# Editing a minibinder against a bacterial DUF1902 protein

The target is a bacterial DUF1902 domain-containing protein.

Target sequence: MKKTINFTISKDNIYYFAVCTDFPIVTQAKTLDELAYNIKEATELHFDGENLTELGLSSNPRIRVSLLIQ

Starting binder: NDDDKLFKISYEFSEKRDGDKITQALTINATDKKTGKVIREVLEATASLKGGEKEKEKRERRERQFERYKENPEKIAELLAKQRLSQ

Folding the sequences together gives this model.
Amino acid sequence: MKKTINFTISKDNIYYFAVCTDFPIVTQAKTLDELAYNIKEATELHFDGENLTELGLSSNPRIRVSLLIQ
Amino acid sequence: NDDDKLFKISYEFSEKRDGDKITQALTINATDKKTGKVIREVLEATASLKGGEKEKEKRERRERQFERYKENPEKIAELLAKQRLSQ
């Protein structure tokens, strides 16, 4: 049972993008502060009304964000 | 350039109403240029047209998220397809 919802961040010239590892959740923003807000918003929207246990998640999963610096 | 892209991408935005519920979706088909494998994903969210402040907030969140998708649909599709291949 997963206790975290994981996102990987990438950036192009304009946008930061966040892609969820295990669920079809993607978002973007022009700043990291906005991206953090958008990740929370997109995650809550995705799981609204869902039974988290049936999806393999604990009842109150945390969001973990990884930035790949290249 | 197209030579740098890993996928041939098509996508479609759609909206379906079922009673008081509206579901917006971005359907993605990405074909891996190297293998020909097709990756299909649907990014969707549902909200109710009725309800109090919580339901209004959900509608606004859905609308904001889909406006973000419309800014960069091909890039979003590419990134999601890359994630699926890495699994």
């Amino acid at each position: 049972m997963k206790k975290t919802i994981n996102f990987t961040i990438s950036k192009d010239n304009i946008y930061y993008f966040a892609v969820c590892t295990d669920f079809p959740i993607v978002t973007q923003a022009k700043t990291l502060d906005e991206l953090a807000y958008n990740i929370k918003e997109a995650t809550e929207l995705h799981f609204d009304g869902e039974n988290l246990t049936e999806l393999g998640l604990s009842s109150n999963p945390r969001i973990r964000v990884s930035l790949l610096i290249q | 350039n197209d030579d740098d892209k890993l996928f041939k991408i098509s996508y479609e935005f759609s909206e379906k109403r079922d009673g008081d519920k509206i579901t917006q979706a971005l359907t993605i088909n990405a074909t891996d240029k190297k293998t020909g494998k097709v990756i299909r994903e649907v990014l969707e969210a549902t909200a109710s047209l009725k309800g109090g402040e919580k339901e209004k907030e959900k509608r606004e969140r859905r609308e904001r998220q889909f406006e973000r998708y419309k800014e960069n649909p091909e890039k979003i599709a590419e990134l999601l397809a890359k994630q699926r291949l890495s699994q």

All structures and binding outcomes here are computed predictions, not measurements.

## 1. K58N

Binder K58, in helix 2, forms a salt bridge with target D48 and rests against it. What happens with a neutral asparagine?

Result: Predicted affinity holds steady, and the starting design remains the incumbent. N58 hydrogen-bonds to target D48, which may compensate for the missing charge pair.

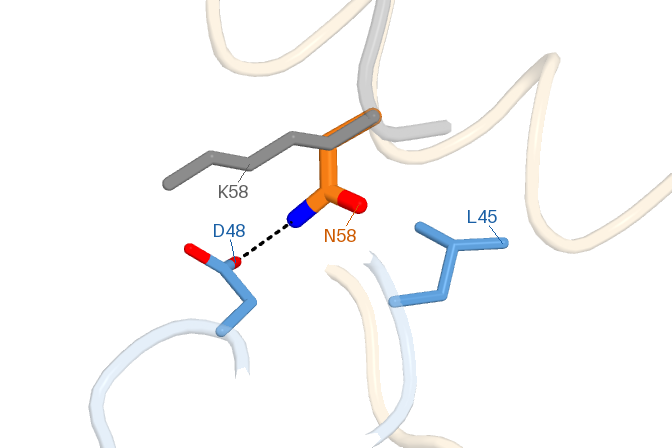
K58N beside target L45 and D48, with the old side chain gray, the new one orange and target residues blue. Dashes in these pictures mark polar contacts in a single prediction; the description keeps to bonds found in a majority of the models.

## 2. V42I+Y69Q

Binder V42, in strand 3, grazes target P24, while Y69 in helix 2 brushes target V26 and Q28. How do isoleucine and glutamine compare?

Result: Predicted affinity is about the same, so neither edit is kept. Both replacements make similarly faint contacts, probably leaving little to gain or lose.

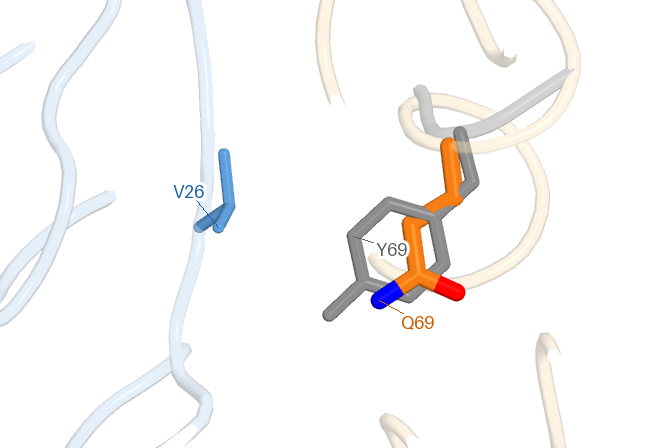
Y69Q near target V26.

## 3. Q83L

Binder Q83, in helix 3, lies against target V19 and T21. Does a nonpolar leucine change anything?

Result: The incumbent stays, with predicted affinity essentially unchanged. L83 covers the same residues, suggesting that this contact does not need a polar group.

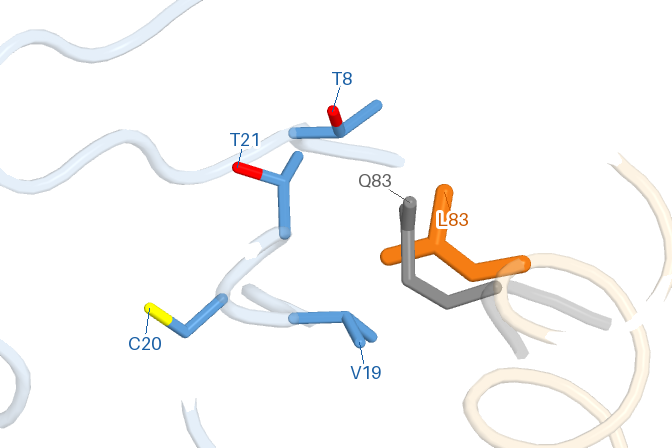
Q83L with target T8, V19, C20 and T21.

## 4. L43G

Binder L43, in strand 3, sits against target P24. What follows when glycine removes the side chain?

Result: Predicted affinity falls, and leucine stays. G43 has no lasting target contact, and binder Q65 loses its hydrogen bonds. Lost nonpolar packing is a likely cause, and flexible glycine may also loosen the strand.

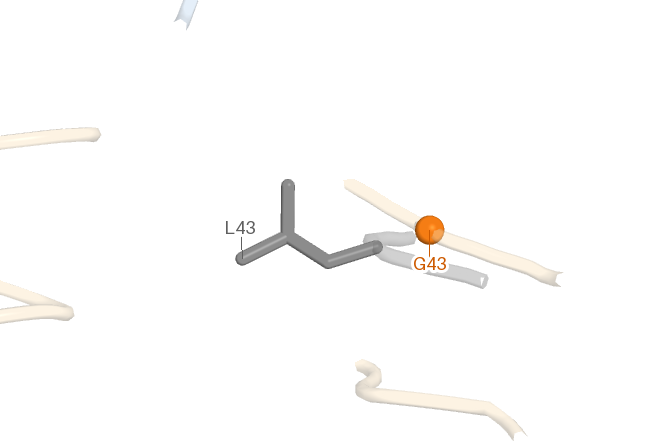
L43G, with the old binder superimposed on the new pose.

## 5. R64V+Q83H

Binder R64, in helix 2, makes a salt bridge with target E41, and Q83 touches target V19 and T21. How do valine and histidine fare?

Result: The pair lowers predicted affinity and is dropped. H83 keeps its packing and adds hydrogen bonds to the backbone of target C20 and T21, but V64 loses steady contact. The missing salt bridge may outweigh those gains, though neither edit is tested alone.

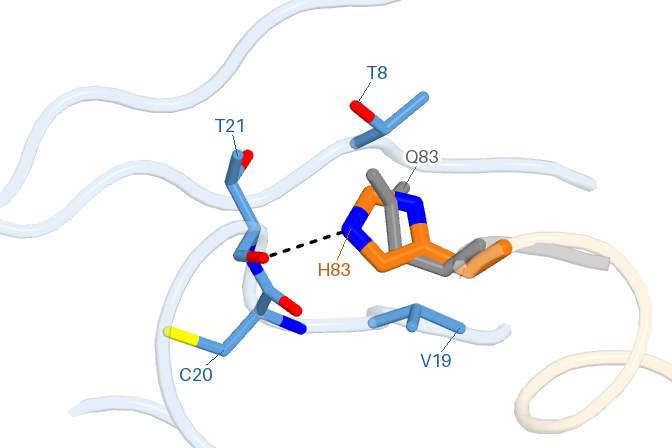
Q83H with target T8, V19, C20 and T21.

## 6. E41L+Q65Y

Binder E41, in strand 3, skims target P24. Binder Q65, in helix 2, hydrogen-bonds to target T27 and the V26 backbone, and touches target L45. What do leucine and tyrosine do here?

Result: Predicted affinity falls sharply, and the incumbent stands. L41 makes no steady contact, while Y65 gives up the hydrogen bonds and lies against target A42 and L45. The bulky ring, the loss of glutamate or both could be responsible.

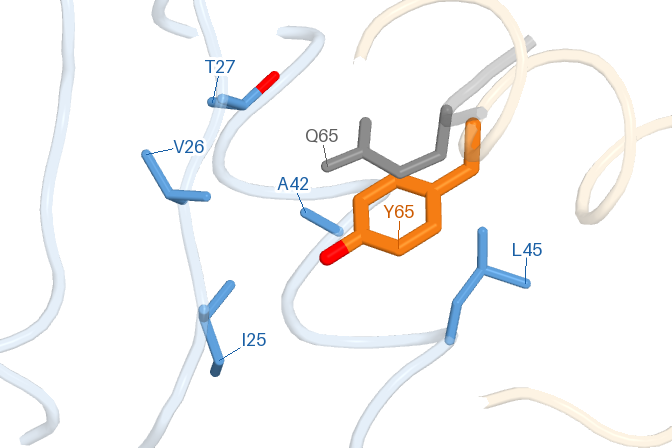
Q65Y among target I25, V26, T27, A42 and L45.

## 7. Q65M

What if binder Q65 alone changes, trading the amide that bonds to target V26 and T27 for a flexible methionine?

Result: Predicted affinity stays level, and Q65 is retained. M65 nestles against target A42 and L45, perhaps offsetting the lost hydrogen bonds. Their loss alone is therefore unlikely to explain trial 6.

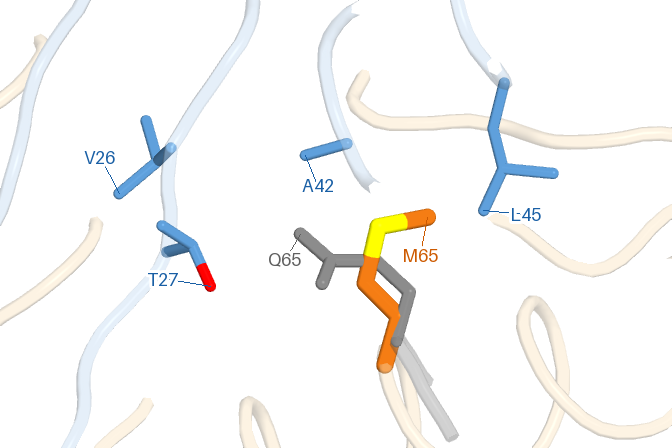
Q65M with target V26, T27, A42 and L45.

## 8. K58M+I76E

Binder K58 pairs with target D48, and I76 in helix 3 rests on target V26. What comes of removing one charge and introducing another?

Result: There is a steep fall in predicted affinity, and both edits are discarded. No reliable binding pose emerges, so new contacts cannot be assigned. Since position 58 tolerates losing its charge in trial 1, glutamate beside nonpolar target V26 is the likelier culprit, though this is unproven.

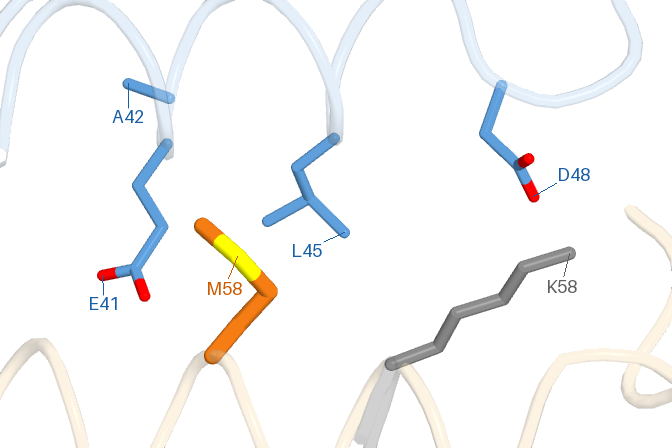
K58M, overlaid on the earlier design's pose, with target E41, A42, L45 and D48.

## 9. E57K+E60K

Binder E57 and E60, in helix 2, have no stable contact with the target. Does reversing both charges matter?

Result: Predicted affinity shows no real change, and the incumbent remains. Neither lysine engages the target, which probably explains the tolerance.

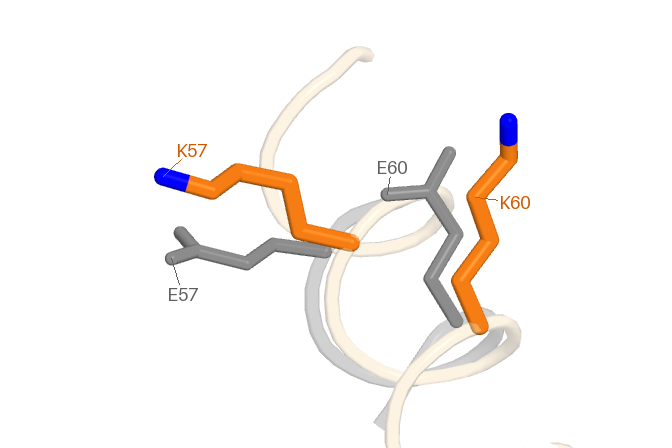
E57K+E60K on the binder.

## 10. R61S

Binder R61, in helix 2, leans on target E41 and forms a salt bridge with target E44. How does a small serine compare?

Result: Predicted affinity rises, making this variant the incumbent. S61 gives up the salt bridge but still touches target E41 and now hydrogen-bonds to it. A short polar side chain may fit against this target helix more easily than a long arginine.

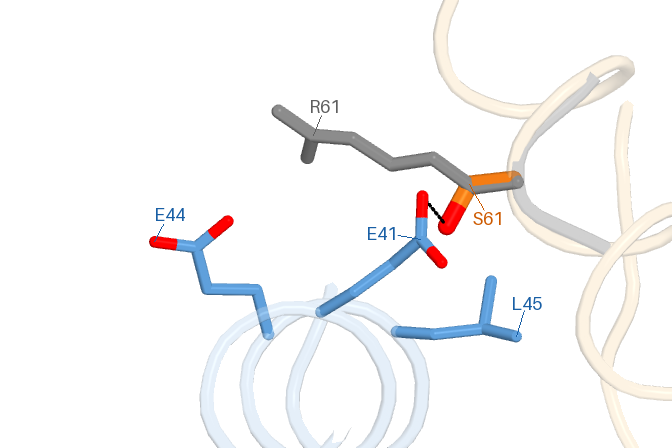
R61S with target E41, E44 and L45.

## 11. E78F+L80V

In binder helix 3, E78 has no steady target contact, while L80 presses on target V26. What is the effect of phenylalanine and valine?

Result: Predicted affinity rises, and both edits join R61S in the incumbent. F78 stays off the target, and V80 only grazes target V19 and V26. Elsewhere, binder E41 settles against target P24, and Y69 against target V26 with a hydrogen bond to its backbone, while binder Q65 and Q87 lose hydrogen bonds. The interface may be reseating, but neither edit can be credited alone.

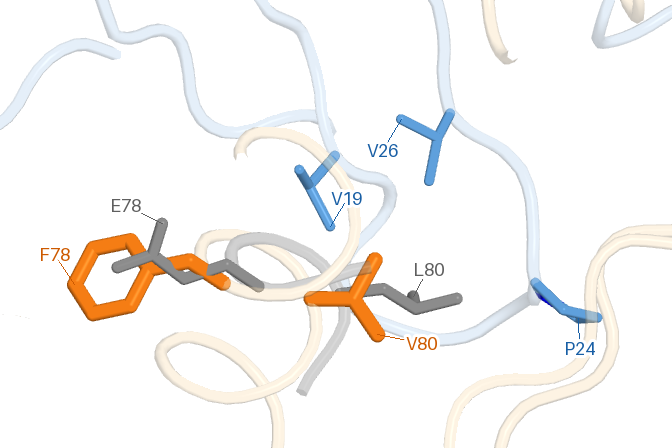
E78F+L80V with target V19, P24 and V26.

## 12. E41K

Binder E41 now rests against target P24. What happens when its charge is reversed?

Result: Predicted affinity falls a long way, so glutamate stays. K41 has no lasting contact, and its strand neighbours L43 and A45 lose their packing against target V26 and L45, respectively. Glutamate may help position strand 3, which would also fit trial 6.

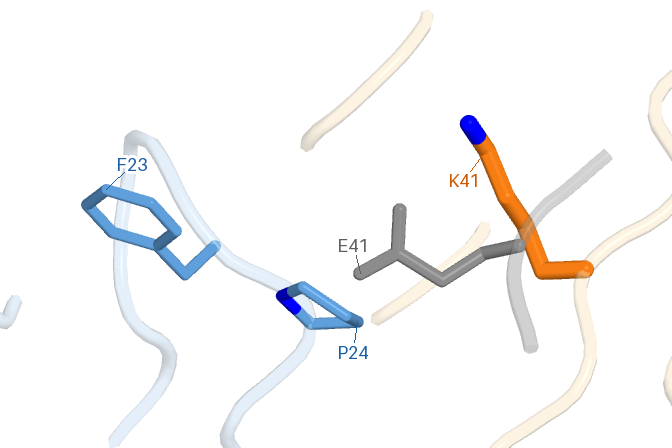
Binder E41K near target F23 and P24.

## 13. E71H+R84S

Binder E71, in helix 2, hydrogen-bonds to target Y15 and Q28. Binder R84, in helix 3, bonds to the target backbone at C20, T21 and F23. How do histidine and serine fare?

Result: The pair sharply lowers predicted affinity and is set aside. H71 merely brushes target Q28, and S84 loses steady contact. Serine is probably too short to replace arginine's hydrogen bonds, though either edit could drive the fall.

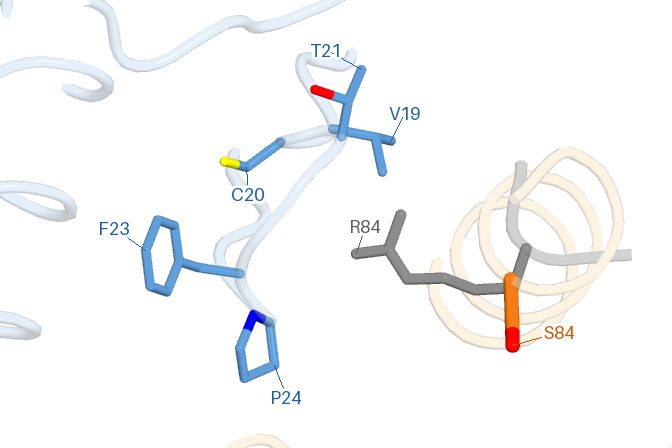
R84S beside target residues V19 through P24.

## 14. A45L+R62A

Binder A45, in strand 3, touches target L45, which R62 in helix 2 only skims. What if the first grows and the second shrinks?

Result: Predicted affinity rises, and the incumbent takes both edits. Binder L45 and S61 lie against target L45, A62 grazes it, and binder Q65 regains its hydrogen bonds. Leucine may cover this nonpolar spot more fully while alanine makes room, but their contributions are not separated.

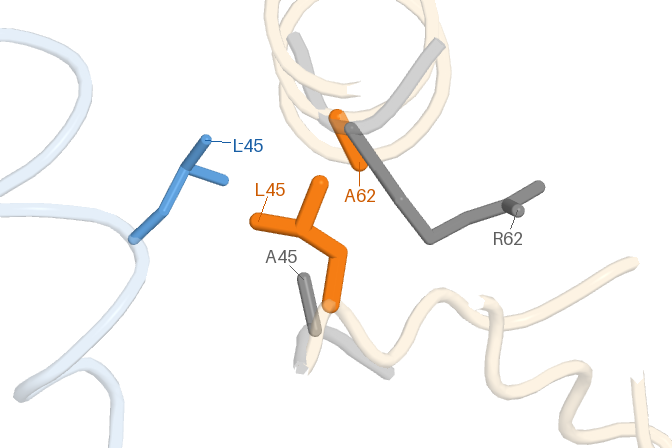
Binder A45L+R62A around target L45.

## 15. R64K+R68K

In binder helix 2, R64 and R68 both form salt bridges with target E41. R68 also touches target Q28 and N38, hydrogen-bonding to both. What changes with lysines, which carry the same charge?

Result: Predicted affinity falls, so the arginines remain. K64 has no steady contact, and K68 keeps only its packing and backbone hydrogen bond with target Q28. Both salt bridges disappear, suggesting that arginine's reach and broad bonding tip matter beyond its charge.

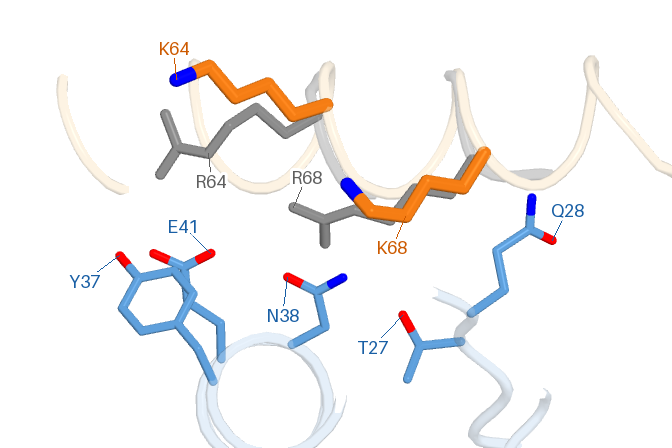
R64K+R68K with target Q28, N38 and E41.

## 16. A62R+R84Y

Binder A62 lightly touches target L45, while R84 bonds to the backbone of target C20, T21 and F23. What follows from restoring arginine at 62 and placing tyrosine at 84?

Result: The incumbent holds, as predicted affinity falls. R62 still only grazes target L45, and Y84 keeps just the bond to target F23. Reduced backbone bonding would fit trial 13, although reversing part of trial 14 may also contribute.

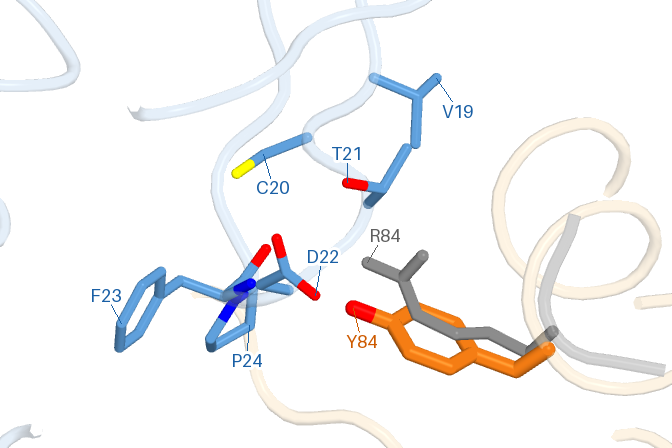
R84Y beside target residues V19 through P24.

## What this target wants from a binder

The best design carries A45L+R61S+R62A+E78F+L80V. Its predicted affinity is far above that of the start, and its interface is modelled with confidence.

Final binder: NDDDKLFKISYEFSEKRDGDKITQALTINATDKKTGKVIREVLELTASLKGGEKEKEKRESAERQFERYKENPEKIAFLVAKQRLSQ

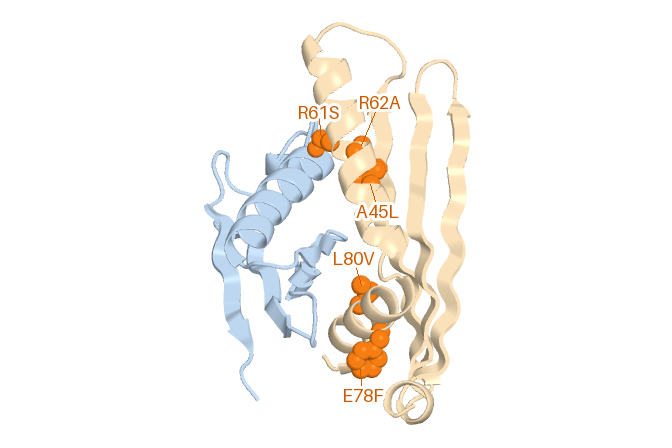
The final complex, with the target pale blue, the binder pale orange and side chains that differ from the start as orange spheres.

The predictions favor nonpolar cover for the target's nonpolar patches: binder L43 on target P24 and V26, binder L45 on target L45, and binder I76 and L79 on target F17, with I76 also reaching V26.

Around that packing, they favor specific polar side chains. Binder R64 and R68 reach target E41, binder R84 bonds to the target backbone at C20, T21 and F23, and binder glutamates 41 and 71 meet target P24 and Q28, respectively. Binder position 61 suits a small hydrogen-bonding residue. Support for binder L45 with A62, and F78 with V80, applies to each pair.

The predictions disfavor glycine at binder 43 and lysine at binder 41. Paired edits also caution against a charge at 76 or replacing the arginines at 64, 68 and 84. Binder positions 57, 58, 60, 65 and 83 each accept at least one substitution with little change in predicted affinity.